Client: The target is the MgtC-like C-terminal domain-containing protein from Collibacillus ludicampi.

Target sequence: MRPIAEKINKQPMNQTEIETRYSVRVVCRQIDETRIRALLLHAIGNEQLFLRSLHSEDLHDHSGKMEVIAELFTQGRRDQLVESIVGRASLEEGVSFVSWEVV

Starting minibinder: EEVTETVVLTDPDDDGFTLELTVRMYLNDNGDYVLEIETKNFLDRRVTPADPSREPRRTPRGPNNRRFRRIVQRVRRRIRRRFRRLVRRARQ

Consultant: The structures and outcomes we discuss come from a structural model, so they are plausible predictions that no measurement has verified.

Client: The first trial changes the binder's D to E at position 32. What happens?

Consultant: It is predicted to strengthen binding. On the binder's third strand, D32 rests against the target's V102. E32 keeps that contact and adds a salt bridge to the target's R77, probably thanks to its longer reach. This becomes the parent sequence.

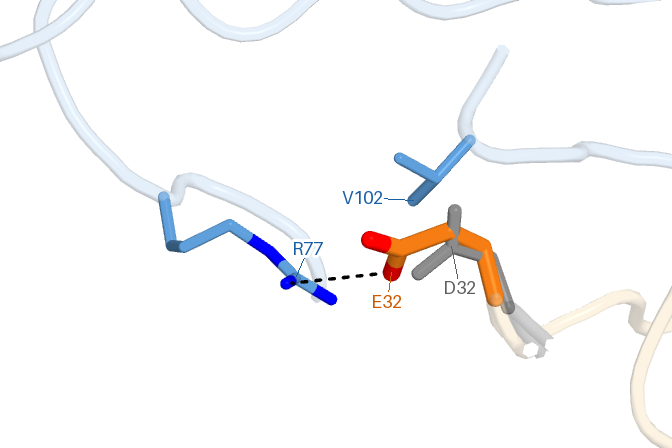
D to E at position 32 near the target's R77 and V102, with the old side chain gray, the new one orange and target residues blue. Dashes in these pictures mark polar contacts in a single prediction; a bond that most other predictions lack is treated as absent in the text.

Client: What about T to V at position 39?

Consultant: This is expected to enhance affinity. Farther along that strand, T39 hydrogen-bonds to the backbone of the target's V95. Valine gives that up but nestles against the target's S90 and S96, keeping the backbone bond to S96. The site seems to favor a nonpolar group over a hydroxyl. V39 joins the parent sequence.

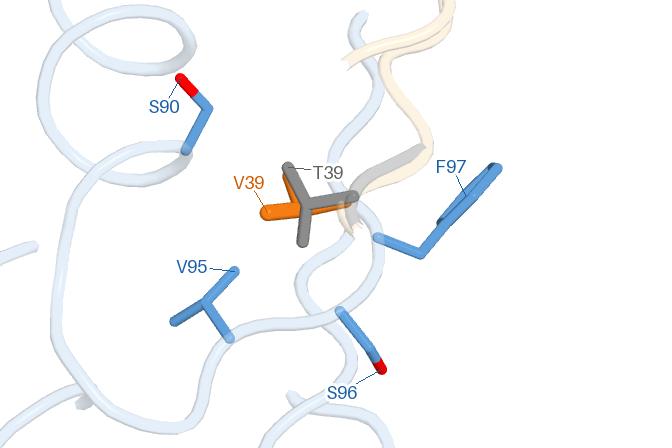
T to V at position 39, with the target's S90, V95, S96 and F97.

Client: And F to A at position 68?

Consultant: Binding is predicted to weaken greatly, so F68 stays. Both side chains, on the binder's helix, only graze the target's L91, which leaves the loss unexplained. The ring may support the binder's own core.

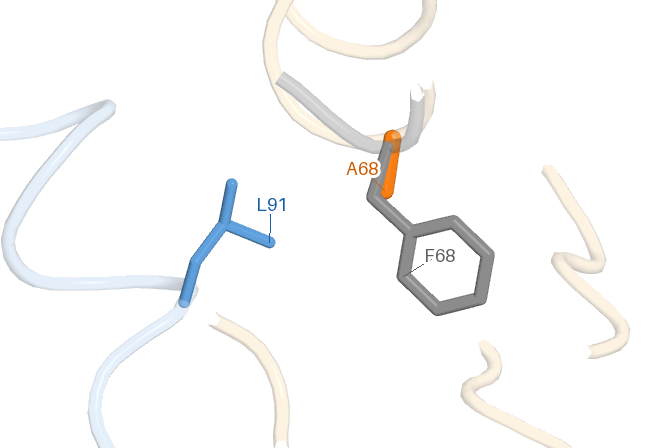
F to A at position 68, with the target's L91.

Client: How does N to R at position 30 fare?

Consultant: Expected affinity is about the same. The binder's loop residue N30 has no lasting target contact, while arginine forms a salt bridge with the target's E101. An exposed charge pair may gain little over contact with water. The parent sequence stands.

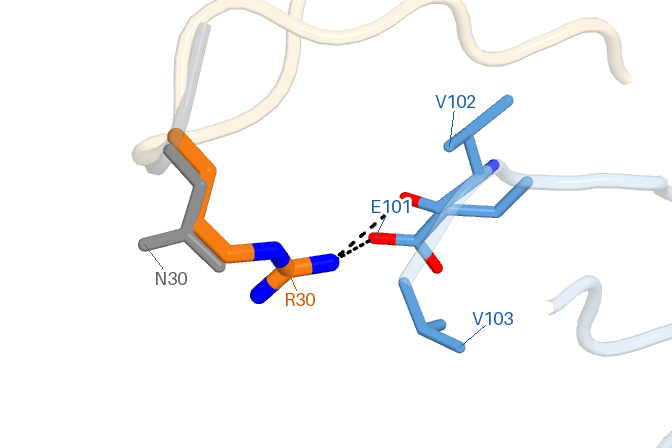
N to R at position 30, with the target's E101, V102 and V103.

Client: What does L to G at position 35 do?

Consultant: It is predicted to leave binding essentially unchanged. Glycine loses the leucine's contact with the target's W100 but retains the backbone hydrogen bond to it. Strand pairing may matter more here than the side chain. L35 is retained.

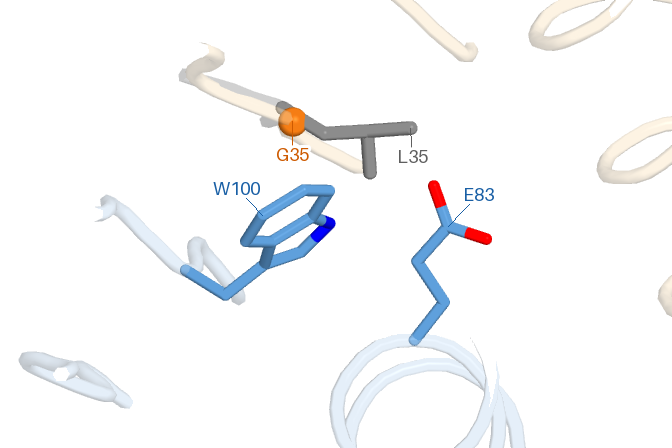
L to G at position 35, with the target's E83 and W100.

Client: Suppose we combine V to Y at position 34, E to Y at position 38 and F to I at position 68?

Consultant: The trio is expected to reduce affinity sharply, though the model cannot place this binder reliably. In the parent sequence, V34 lies against the target's E101, E38 skims its S96 and F97, and F68 brushes its L91. Tyrosines could crowd the paired strand, or losing F68 could hurt again. The causes cannot be separated, and none is kept.

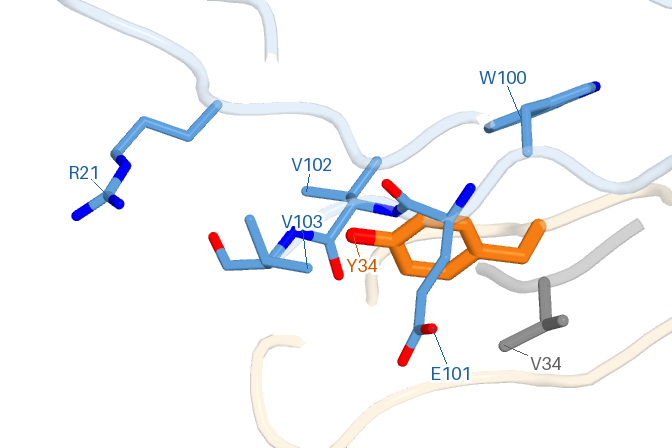
V to Y at position 34, laid onto the earlier design's pose, with the target's R21, W100, E101, V102 and V103.

Client: What about R to P at position 80?

Consultant: The prediction is much weaker binding. The binder's R80 leans on the target's Q80 and forms a salt bridge with its E83. Proline merely touches E83, and the binder's R76 loses its own bridge there, although its R84 gains one. Proline probably also distorts the helix. R80 stays.

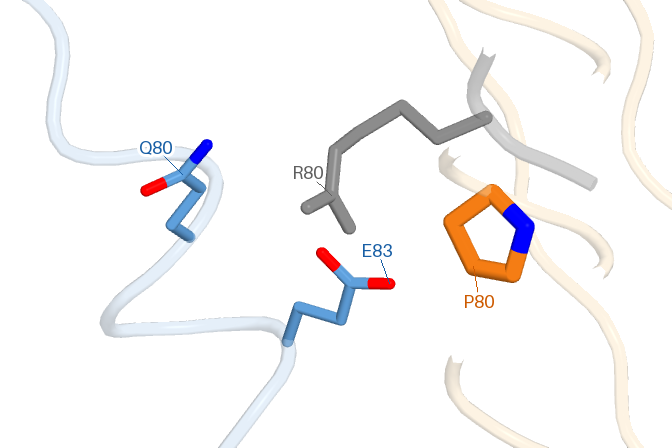
R to P at position 80, with the target's Q80 and E83.

Client: And R to K at position 80?

Consultant: That is expected to reduce affinity, though less severely. Lysine preserves the salt bridge to the target's E83 but loses the contact with its Q80. Charge alone seems insufficient, and arginine's longer, broader side chain may span the two better. The parent sequence is unchanged.

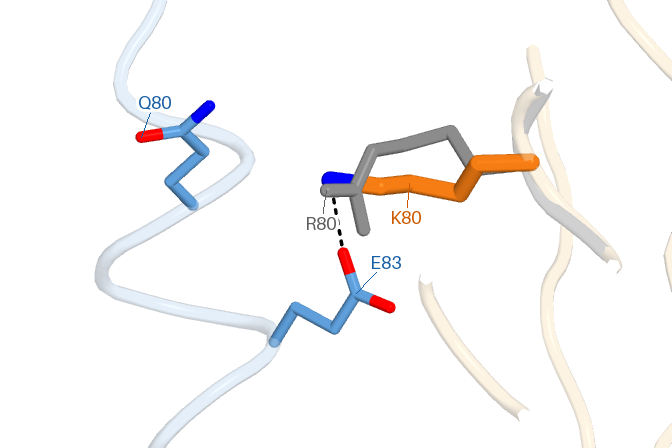
R to K at position 80, with the target's Q80 and E83.

Client: How about N to R at position 30, N to M at position 65 and R to I at position 76 together?

Consultant: Together they are predicted to strengthen binding. R30 forms a salt bridge with the target's E101, hydrogen-bonds to its V102 backbone and touches its V103. On the helix, M65 reaches the target's L91, where asparagine had no stable contact. I76 rests against the target's E83, giving up arginine's salt bridge and its contact with G87. The binder's F68 also settles against L91.

Better nonpolar coverage may explain the gain, especially as R30 alone made little difference, but no single substitution can take the credit. All three enter the parent sequence.

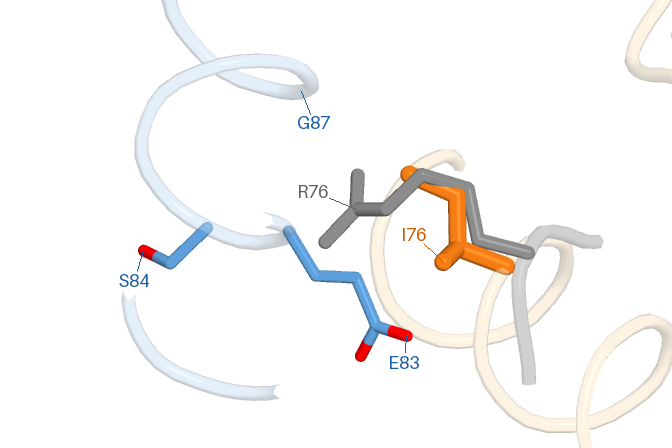
R to I at position 76, with the target's E83, S84 and G87.

Client: What follows from I to T at position 76?

Consultant: Little change in affinity is expected. Threonine, also a branched residue, stays against the target's E83 and adds a hydrogen bond, which may only repay the cost of shedding water. I76 remains.

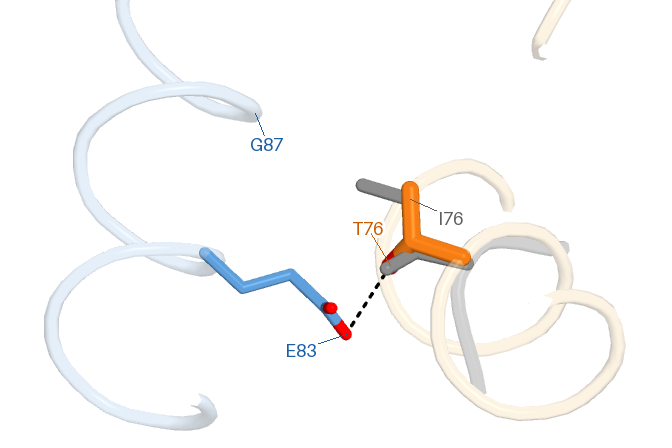
I to T at position 76, with the target's E83 and G87.

Client: And D to Q at position 13?

Consultant: Predicted binding holds about level. Neither residue in this binder loop engages the target consistently, so removing the charge probably matters little. D13 stays.

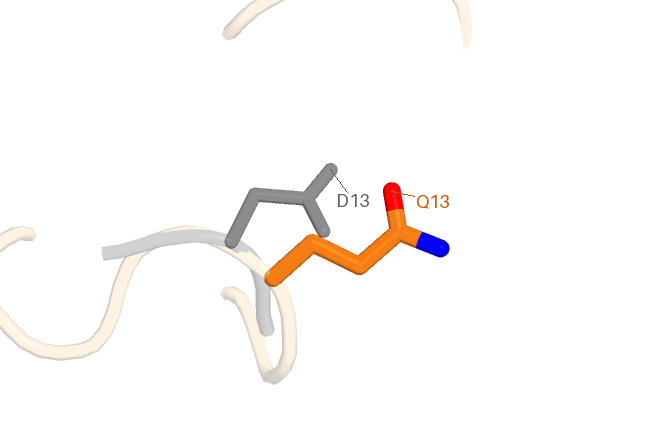
D to Q at position 13, with no target residue close enough to draw.

Client: What about G to D at position 16, R to D at position 30 and R to K at position 69?

Consultant: The set is expected to leave affinity much as it is. Loop position 16 stays clear of the target, and on the helix K69 meets the target's L91 as arginine did. D30 loses all of arginine's contacts with the target's E101, V102 and V103, again suggesting that they contribute little. None is adopted.

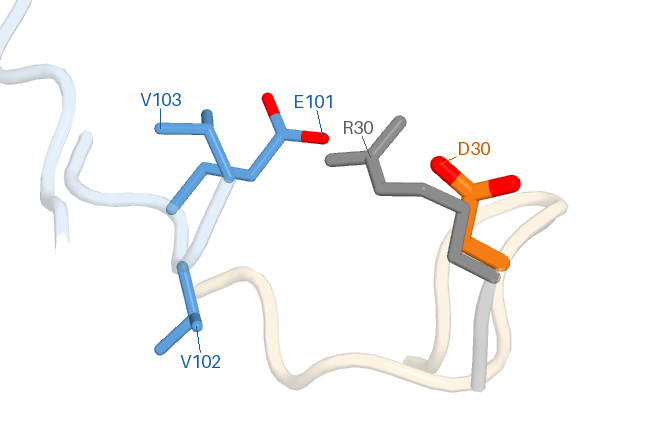
R to D at position 30, with the target's E101, V102 and V103.

Client: And L to A at position 9, E to M at position 36 and I to Y at position 37?

Consultant: These are predicted to weaken binding severely, with no trustworthy bound arrangement to inspect. In the parent sequence, L9 grazes the target's L91, E36 lies across its F97 and S99, and I37 fits against its V86 and S90 while bonding to the V98 backbone. Tyrosine may be too large for that space, but any of the three could contribute. All are dropped.

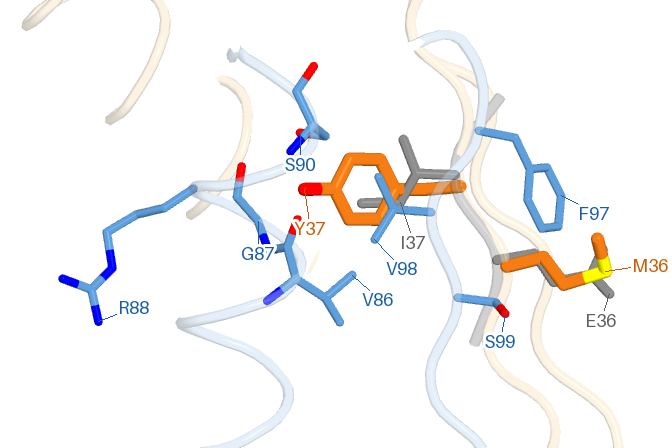
I to Y at position 37 and E to M at position 36, laid onto the earlier design's pose, with target residues including V86, S90, F97, V98 and S99.

Client: What does Y to P at position 33 give?

Consultant: No appreciable shift in binding is predicted. Proline keeps tyrosine's contact with the target's W100 and its backbone bond to V102, and also touches V102. Proline often disrupts strands, but this bond can presumably use its carbonyl. Y33 is retained.

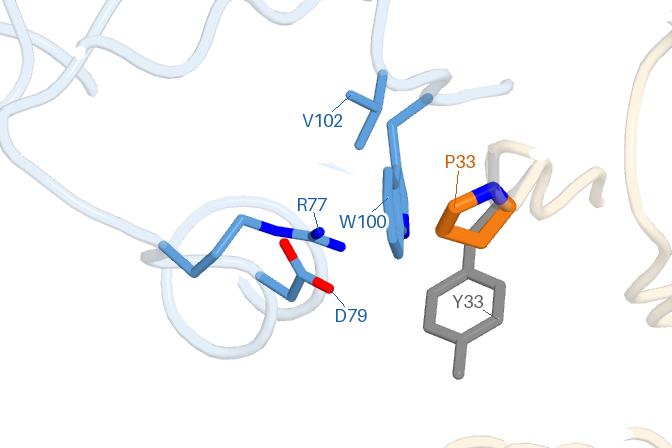
Y to P at position 33, with the target's R77, D79, W100 and V102.

Client: How about L to N at position 9?

Consultant: Expect it to reduce affinity, according to the model. L9, on the binder's first strand, only just reaches the target's L91, and asparagine loses that contact. The binder's V72 also leaves the target's G87, so a polar residue may unsettle the nonpolar cluster nearby. L9 stays.

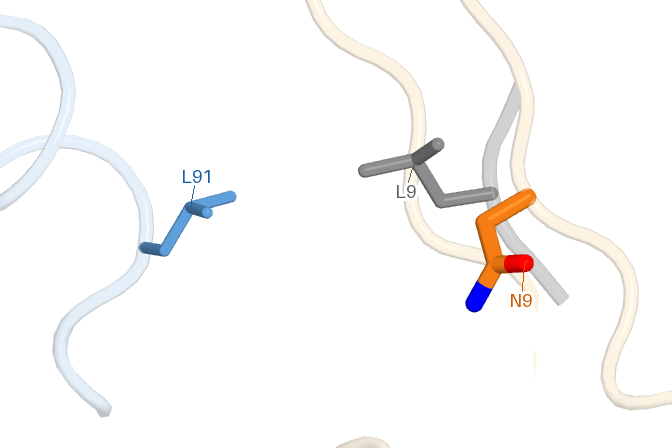
L to N at position 9, with the target's L91.

Client: What if we combine R to D at position 30, V to G at position 39 and R to K at position 80?

Consultant: A large reduction in affinity is expected. D30 again loses its target contacts. G39 keeps the backbone bond to the target's S96 but loses valine's fit against S90 and S96. K80 holds the target's E83 but lets go of its Q80. Earlier trials make positions 39 and 80 the likelier causes, though their shares are unknown. The parent sequence stands.

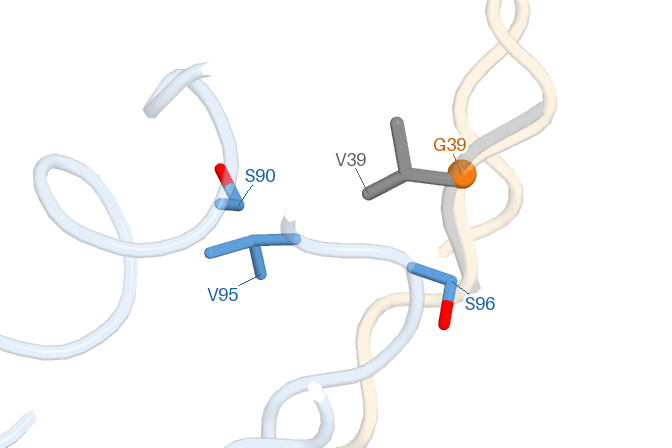
V to G at position 39, with the target's S90, V95 and S96.

Client: And F to A at position 68, on the present parent sequence?

Consultant: This time, predicted binding hardly changes. Alanine loses most of the ring's contact with the target's L91, while the binder's R57 gains hydrogen bonds to the target backbone at S90, E92 and V95. Those bonds, or M65 now covering L91, may compensate. A substitution's effect can depend on its neighbors. F68 is kept.

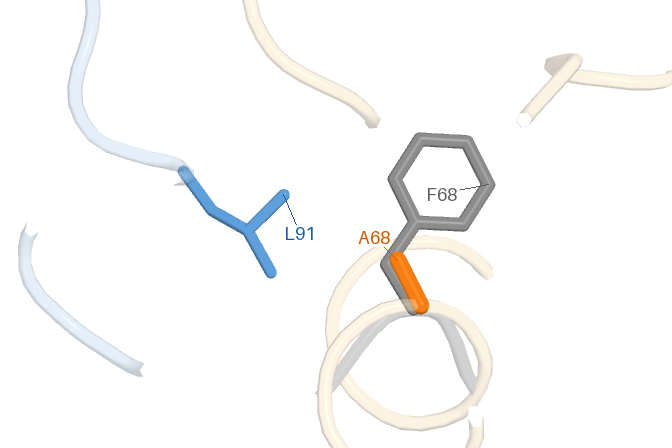
F to A at position 68, with the target's L91.

Client: What about L to E at position 21?

Consultant: Affinity is expected to stay similar. On the binder's second strand, L21 has only glancing contact with the target's S90 and L91. Glutamate hydrogen-bonds to S90, perhaps offsetting the cost of a charge there. L21 remains.

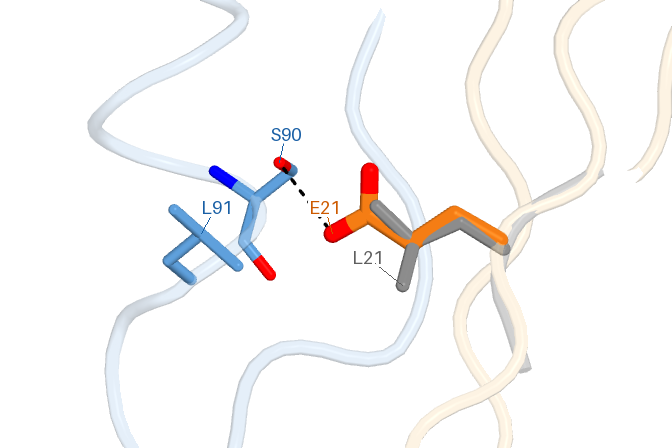
L to E at position 21, with the target's S90 and L91.

Client: Which design is best overall?

Consultant: The parent sequence carrying R30, E32, V39, M65 and I76. It is predicted to bind far more strongly than the starting design, with a confidently modelled interface.

Final sequence: EEVTETVVLTDPDDDGFTLELTVRMYLNDRGEYVLEIEVKNFLDRRVTPADPSREPRRTPRGPNMRRFRRIVQRVIRRIRRRFRRLVRRARQ

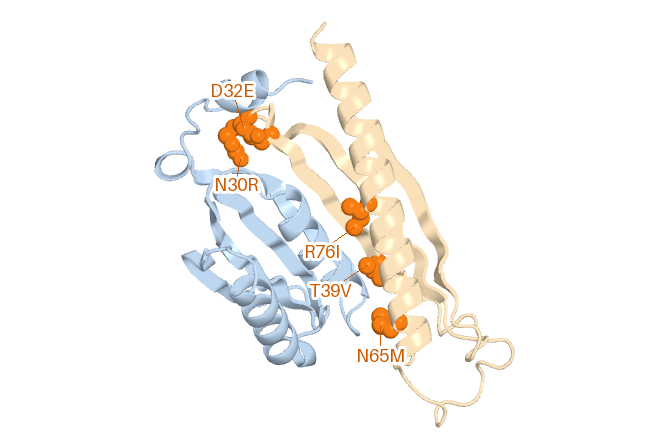
The final complex, with the target pale blue, the binder pale orange and side chains that differ from the start as orange spheres.

Client: So what does this target want from a binder?

Consultant: The predictions favor a strand that pairs with the target's S96, V98, W100 and V102. Along it, they favor glutamate at binder position 32 to reach the target's R77, and valine at 39 against the target's S90 and S96. Isoleucine at 37 fits by the target's V86 and S90, while side chains at 33 and 35 look more flexible in choice.

Beside that strand, they favor a helix covering the target's G87 and L91 with nonpolar residues such as M65, F68 and V72, supported by L9. Arginine at binder position 80 is preferred for spanning the target's Q80 and E83, and position 76 accepts isoleucine or threonine.

They disfavor proline or lysine at 80, asparagine at 9, and shrinking F68 without nearby support. Tyrosines at 34, 37 or 38 and glycine at 39 also warrant caution, though each appears only in combination. Extra polar contacts, as at position 30, bring little predicted benefit by themselves.